The target was a DUF4873 domain-containing protein from Streptomyces. Its binding site consisted of a short helical stretch together with neighbouring strand and loop residues.

Target sequence: MTDTYEGPATLVIGTEETAVMAVLHAPGGGTAPGNWTGTVQADGLQTSFWPAVQSGGVEIRMPDGRRGTAQIDMDAESGNATVSGTGPAPF

Starting design, a 93-residue minibinder: EGRRRRLAQIAELQRRQRELAGFVARALARVTNPARRAELQLIAKYAEQLAGFLGRTKDAVEKGLDPEQSDRDIAIVRAMLRLMMAEAKELAA

This is the structural model for those sequences.
């Protein structure tokens, strides 16, 4: 069984918050730390992820307040941004 | 040779960063839509952060530190400047 979340979330990048639409996957229900990945699409400018790409990490906050930590990567040609969990899945 | 090439790449990116900053400043002088202005201001902020990052990358290259990381950093900045310029042009249109 695979747990998936599709919906709104917030990326916390330093002191700034960015609203995103996330598609996240946690094979095996996300019980193992770092066993989740996904994509995020910013509500505004996709380059708003630059500070997180530079620092190598973000916090993702779910609508219910649960939080997860992840690394973020970005393909500037396509504008696609991917996240790779570093702790437990927040969904 | 590798050092000279990387420093030339950084200098080119520093020129592109100044072009981006100038473009955004000119766009802000004429764009009146508040949402577009707010987004242009974010691009200006990120462009300034890129300038600082390029300076640190240049310093690392001059010191001969970790040339593979420097190549990755140069590629990242090139991609970000390309995307930021495209976004700024779209906002100013």
């Amino acid at each position: 069984m695979t747990d998936t979340y599709e919906g709104p979330a917030t990326l916390v990048i330093g002191t700034e918050e960015t609203a995103v639409m996330a598609v996240l996957h946690a094979p095996g229900g996300g019980t193992a730390p770092g066993n989740w990945t996904g994509t995020v699409q910013a509500d505004g400018l996709q380059t708003s992820f630059w500070p997180a790409v530079q620092s190598g990490g973000v916090e993702i906050r779910m609508p219910d307040g649960r939080r997860g930590t992840a690394q973020i990567d970005m393909d500037a040609e396509s504008g696609n941004a991917t996240v790779s969990g570093t702790g437990p899945a927040p969904f | 040779e590798g050092r000279r090439r990387r420093l030339a790449q950084i200098a080119e990116l520093q020129r592109r960063q100044r072009e981006l900053a100038g473009f955004v400043a000119r766009a802000l002088a004429r764009v009146t839509n508040p949402a577009r202005r707010a987004e242009l201001q974010l691009i200006a902020k990120y462009a300034e952060q890129l300038a600082g990052f390029l300076g640190r990358t240049k310093d690392a290259v001059e010191k001969g530190l970790d040339p593979e990381q420097s190549d990755r950093d140069i590629a990242i900045v090139r991609a970000m400047l390309r995307l930021m310029m495209a976004e700024a042009k779209e906002l100013a249109a």

The site centred on the target's T47 and W50, flanked by L45, E16 and the segment from M74 to G79. The binder laid its second and third helices against this surface. All structures and effects on binding described here were computed predictions, not laboratory measurements. Each step modified the baseline, meaning the best design up to that point.

## Step 1: Q49I

Binder Q49, on helix 2, lay against target W50 and hydrogen-bonded to it. The Q49I variant had lower predicted affinity than the baseline. It could not be placed on the target with confidence, but a branched, nonpolar side chain may have suited this spot beside the indole less well than glutamine.

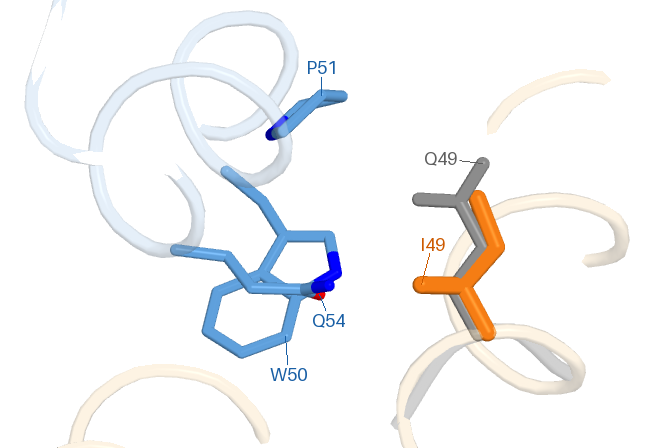
Q49I laid onto the earlier pose, with the old side chain gray, the new one orange, and target W50, P51 and Q54 blue. Dashes in these pictures mark polar contacts in a single prediction; the text counts only contacts that most of the models share.

## Step 2: Y46F

Y46F removed the hydroxyl from a helix 2 tyrosine that covered target T47, S48, W50 and P51. So edited, the binder was predicted to bind less strongly, and its placement was uncertain. The tyrosine had no hydrogen bond to the target in this design, so the contacts did not explain the loss.

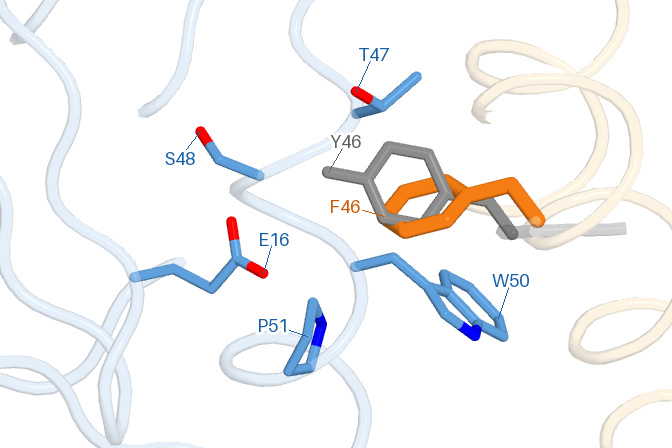
Y46F beside target E16, T47, S48, W50 and P51.

## Step 3: A79D

On helix 3, the binder's small A79 touched target A76. Under A79D, predicted affinity moved downward. No reliable complex emerged, possibly because a carboxylate pressed against a methyl group would lose water without gaining a polar partner.

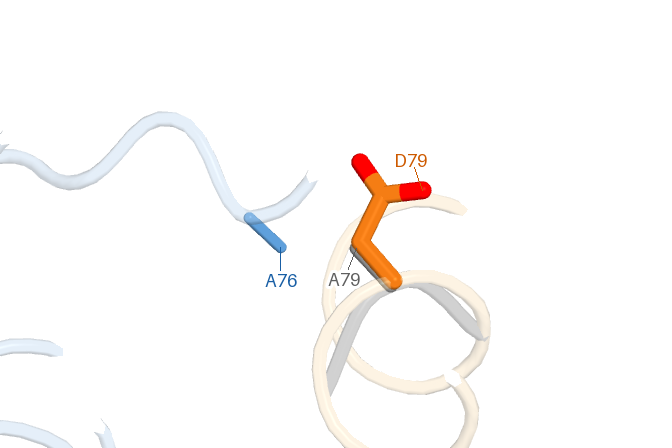
A79D superimposed on the earlier pose, next to target A76.

## Step 4: Y46M

Y46M put a flexible thioether in place of the binder ring lying across target T47, S48, W50 and P51. This variant's computed affinity was lower than the baseline's. Its binding geometry was unresolved, though methionine may have been too mobile to settle on that patch.

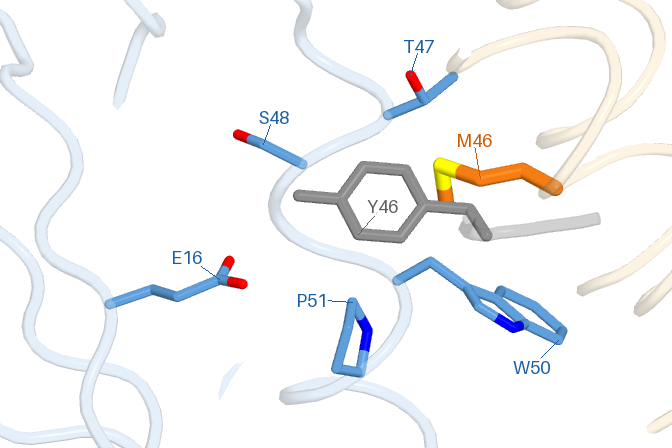
Y46M with target E16, T47, S48, W50 and P51.

## Step 5: R82Y

Binder R82, on helix 3, formed a salt bridge with target E77. With R82Y, the binder was expected to hold the target less strongly. There was no dependable pose to inspect, but tyrosine lacks the positive charge and flexible reach that probably suited this acidic loop.

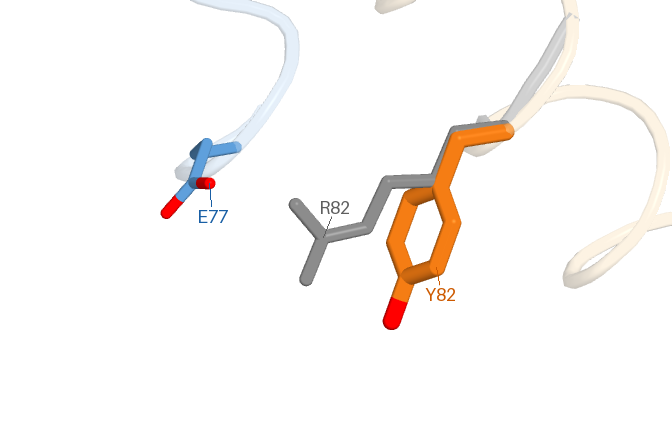
R82Y laid onto the earlier pose, near target E77.

## Step 6: L83S

Binder L83, also on helix 3, rested against target T47. Under L83S, modelled affinity fell, and the docking became uncertain. Serine presumably gave up nonpolar contact, and it also favors helices less than leucine does. The starting design remained the baseline.

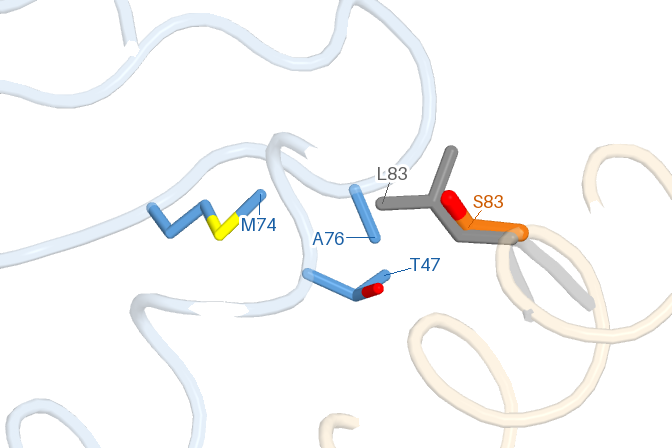
L83S overlaid on the earlier pose, with target T47, M74 and A76.

## Step 7: A79L

A79L enlarged the binder alanine that touched only target A76. The variant's predicted affinity was far higher, and it became the baseline.

Leucine kept the contact with A76 and extended to target M74 and G79. Nearby, binder R82 exchanged its salt bridge with target E77 for a hydrogen bond to that residue's backbone. The likely source of the gain was that leucine filled a nonpolar space beyond the reach of alanine.

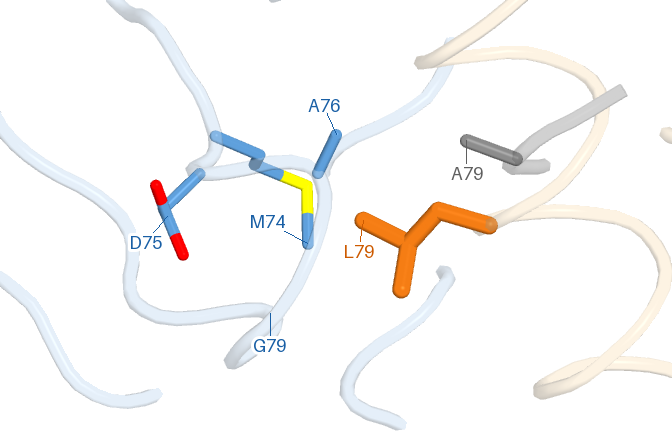
A79L among target M74, D75, A76 and G79.

## Step 8: I76L

In the baseline carrying A79L, binder I76 on helix 3 touched target V53. Edited by I76L, the binder was predicted to bind about as strongly, and the replacement was not kept. Leucine reached target W50 as well as V53, while binder M84 lost its contact with W50. The two isomers seemed to distribute similar packing in different ways.

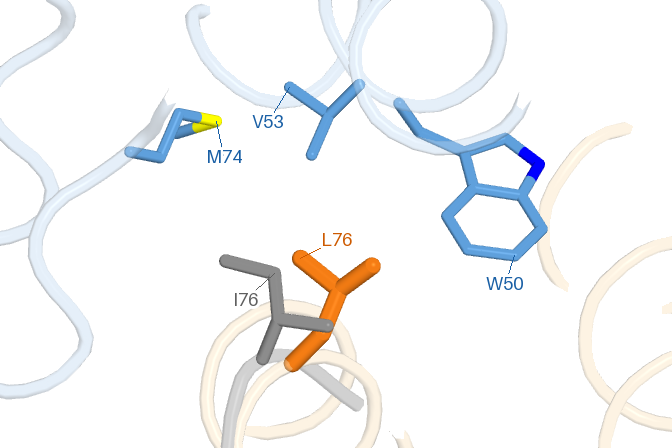
I76L near target W50, V53 and M74.

## Step 9: F53K

Binder F53, on helix 2, lay against target W50 and Q54. Under F53K, computed affinity hardly moved, so phenylalanine stayed. Lysine retained only the contact with Q54, suggesting that the ring's contact with W50 contributed little and that this position was exposed enough to accept a charge.

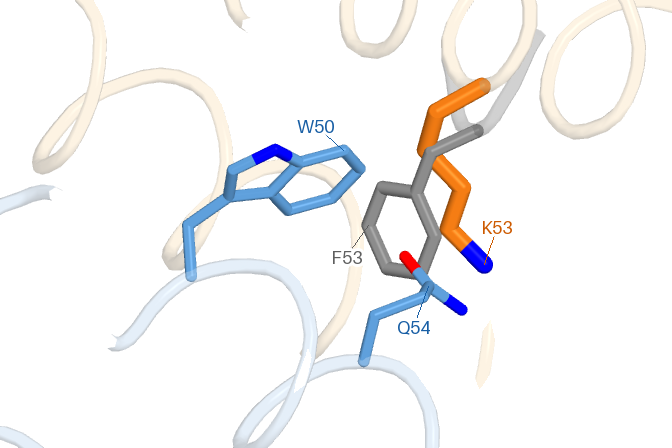
F53K beside target W50 and Q54.

## Step 10: M84F

M84F introduced a ring on helix 3 where the binder's methionine met target T47 and W50. Predicted affinity was far lower than the baseline's, with no trustworthy placement. A rigid phenyl group may have been unable to fit a space to which methionine could adapt.

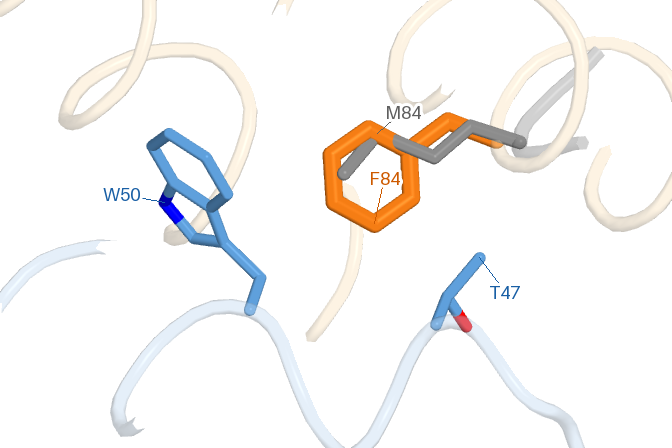
M84F with target T47 and W50.

## Step 11: E39K

E39K reversed the charge of a helix 2 residue that leaned on target L45. With this replacement, the binder was expected to bind less strongly. Lysine still touched L45, so the contacts offered no explanation, although longer-range electrostatics could have played a part.

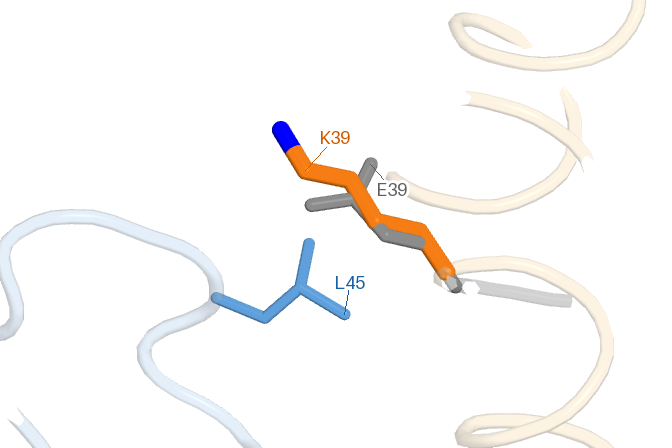
E39K next to target L45.

## Step 12: M84I

M84I replaced the binder methionine facing target T47 and W50 with a branched side chain of similar volume. Under this change, modelled affinity dropped steeply, and no convincing complex formed. Taken with M84F, this suggested that hydrophobicity alone was insufficient and that the position favored a slender, flexible chain.

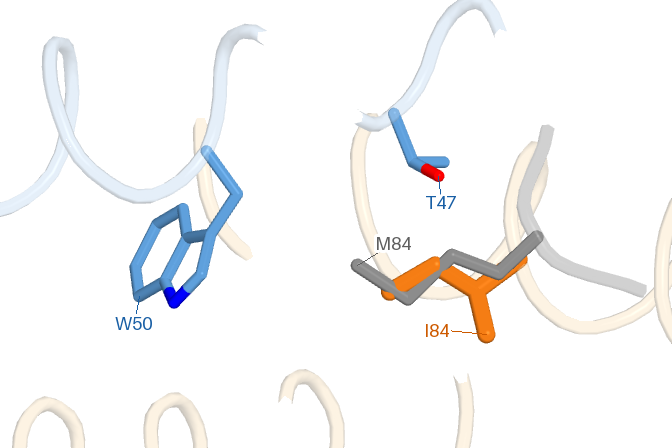
M84I beside target T47 and W50.

## Step 13: L79E

L79E placed an acid where the binder's leucine contacted target M74, A76 and G79. The variant's predicted affinity was far below the baseline's, and its pose was uncertain. As with aspartate, the probable cost was a charge against a nonpolar patch, perhaps compounded by repulsion from target D75 and E77.

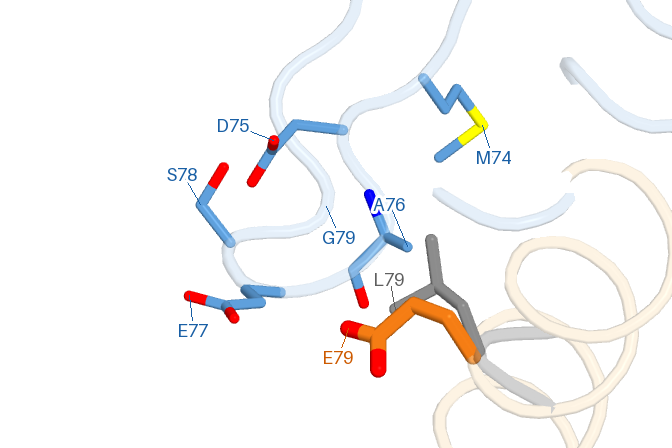
L79E laid onto the earlier pose, alongside target residues M74 through G79.

## Step 14: Q49K

Binder Q49 still lay against target W50 and made its hydrogen bond there. Edited by Q49K, the binder was predicted to bind far less strongly and could not be docked reliably. Lysine cannot accept a hydrogen bond as glutamine can, and its charge may have been costly to bury beside the indole.

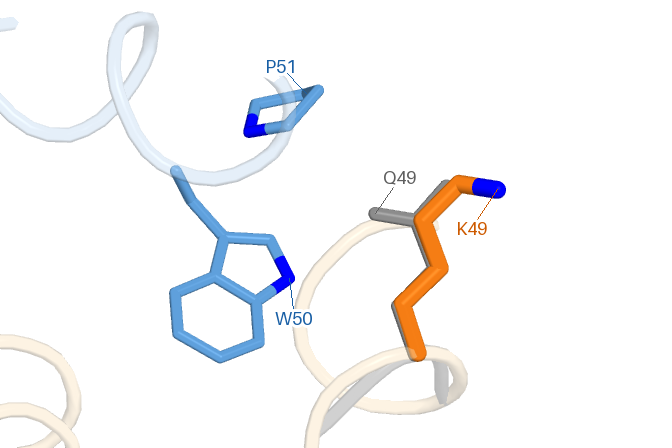
Q49K superimposed on the earlier pose, with target W50 and P51.

## Step 15: M80F

Binder M80 pointed from helix 3 toward target T47, W50 and M74. Under M80F, predicted affinity moved upward, and the replacement joined A79L in the baseline.

Phenylalanine preserved those contacts and added target F49 and V53. Elsewhere, binder Y46 gained a hydrogen bond to target E16, while binder L83 and E87 lost their packing against target T47. The ring probably filled the hydrophobic hollow between the target's helix and M74 more completely.

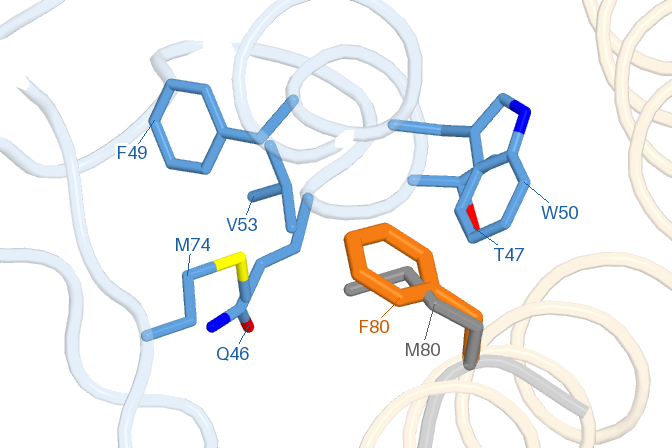
M80F among target Q46, T47, F49, W50, V53 and M74.

## Step 16: F80T

F80T shortened the binder side chain that now reached target T47, F49, W50, V53 and M74. Computed affinity was far lower than the baseline's. No secure pose remained, consistent with a small, partly polar residue leaving the centre of the interface unfilled.

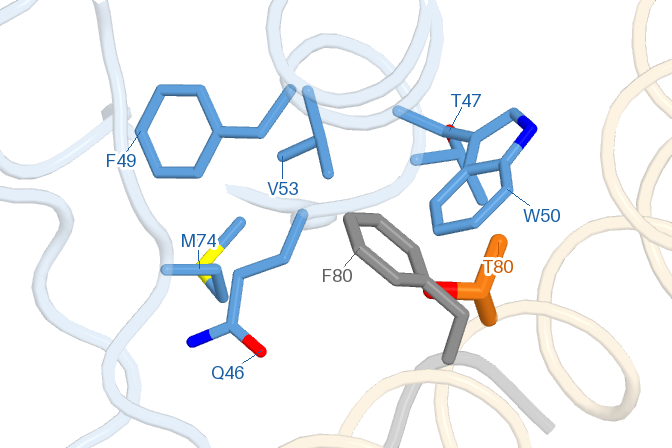
F80T with target Q46, T47, F49, W50, V53 and M74.

## Step 17: L79T

Binder L79 still spanned target M74, A76 and G79. With L79T, the binder was expected to bind far less strongly. Threonine touched only A76, as alanine had, and a new hydrogen bond from binder R82 to the backbone of target A76 did not make up the difference. This supported the inference that position 79 needed nonpolar reach.

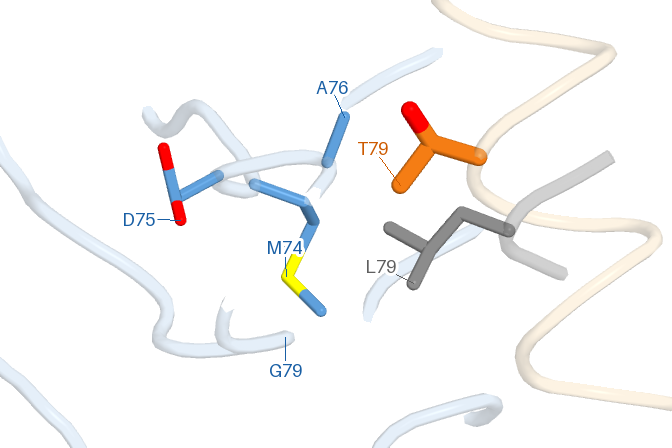
L79T near target M74, D75, A76 and G79.

## Step 18: Y46M

Y46M was now made in the A79L/M80F background, where binder Y46 hydrogen-bonded to target E16 and lay against E16, T47, S48, W50 and P51. Under this replacement, predicted affinity moved sharply downward.

Methionine kept only T47 and W50. Binder L83 and E87 regained their packing against target T47, but binder L79 lost target G79. A flexible chain apparently gave up the ring's coverage without enough compensation elsewhere.

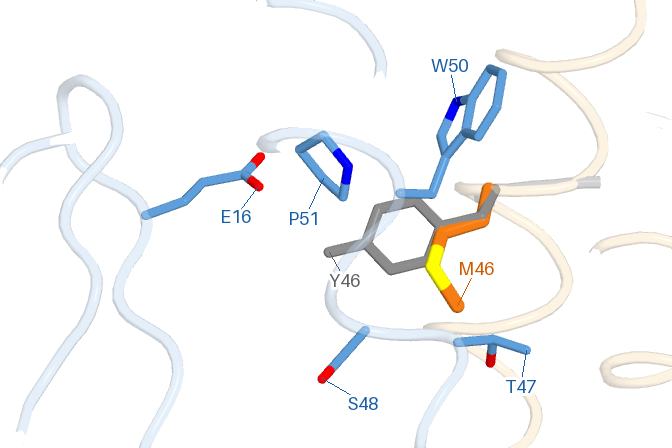
Y46M alongside target E16, T47, S48, W50 and P51.

## Step 19: Y46V

Y46V put a short, branched residue in place of the same binder tyrosine, with its hydrogen bond to target E16 and its contacts with T47, S48, W50 and P51. The variant had higher predicted affinity and became the baseline.

Like methionine, valine touched only T47 and W50, but its neighbours responded differently. Binder L42 gained contact with target S48, binder I43 with target T47, and binder L91 with target L45, although binder Q49 lost its hydrogen bond to target W50. The compact side chain may have let the helices settle closer, which neither phenylalanine nor methionine would have allowed.

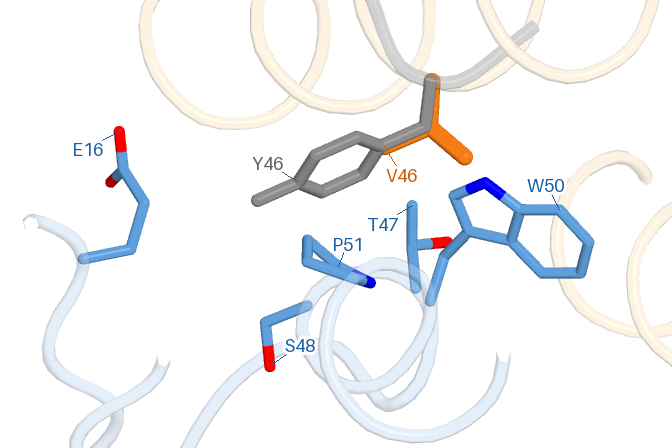
Y46V beside target E16, T47, S48, W50 and P51.

## What the predictions favored

The best design carried Y46V/A79L/M80F. It ranked far above the start in predicted binding, and its interface was modelled with confidence.

Final sequence: EGRRRRLAQIAELQRRQRELAGFVARALARVTNPARRAELQLIAKVAEQLAGFLGRTKDAVEKGLDPEQSDRDIAIVRLFLRLMMAEAKELAA

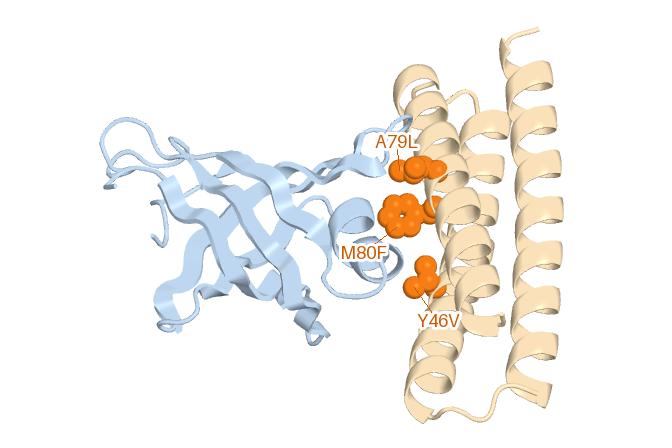
The final complex, with the target pale blue, the binder pale orange and the side chains of Y46V/A79L/M80F as orange spheres.

The predictions favored a closely fitted hydrophobic core on binder helix 3: leucine at 79 against target M74, A76 and G79, phenylalanine at 80 between the target's helix and M74, and flexible methionine at 84 beside target T47. On helix 2, they favored compact valine at 46 and glutamine at 49 against target W50. Since Q49 ended without its hydrogen bond, its shape and neutral polarity may have mattered more than that bond.

Around this core, the preferred binder residues were glutamate at 39, arginine at 82 and leucine at 83. Binder K45 paired with target E16, and binder E87 hydrogen-bonded to target T47 and the backbone of Q46, though neither binder position was varied. The binder tolerated leucine at 76 and lysine at 53.

The binder replacements to avoid, by these predictions, were acids or small residues at 79, threonine at 80, tyrosine at 82, serine at 83, a ring or a branched chain at 84, lysine at 39, isoleucine or lysine at 49, and methionine or phenylalanine at 46.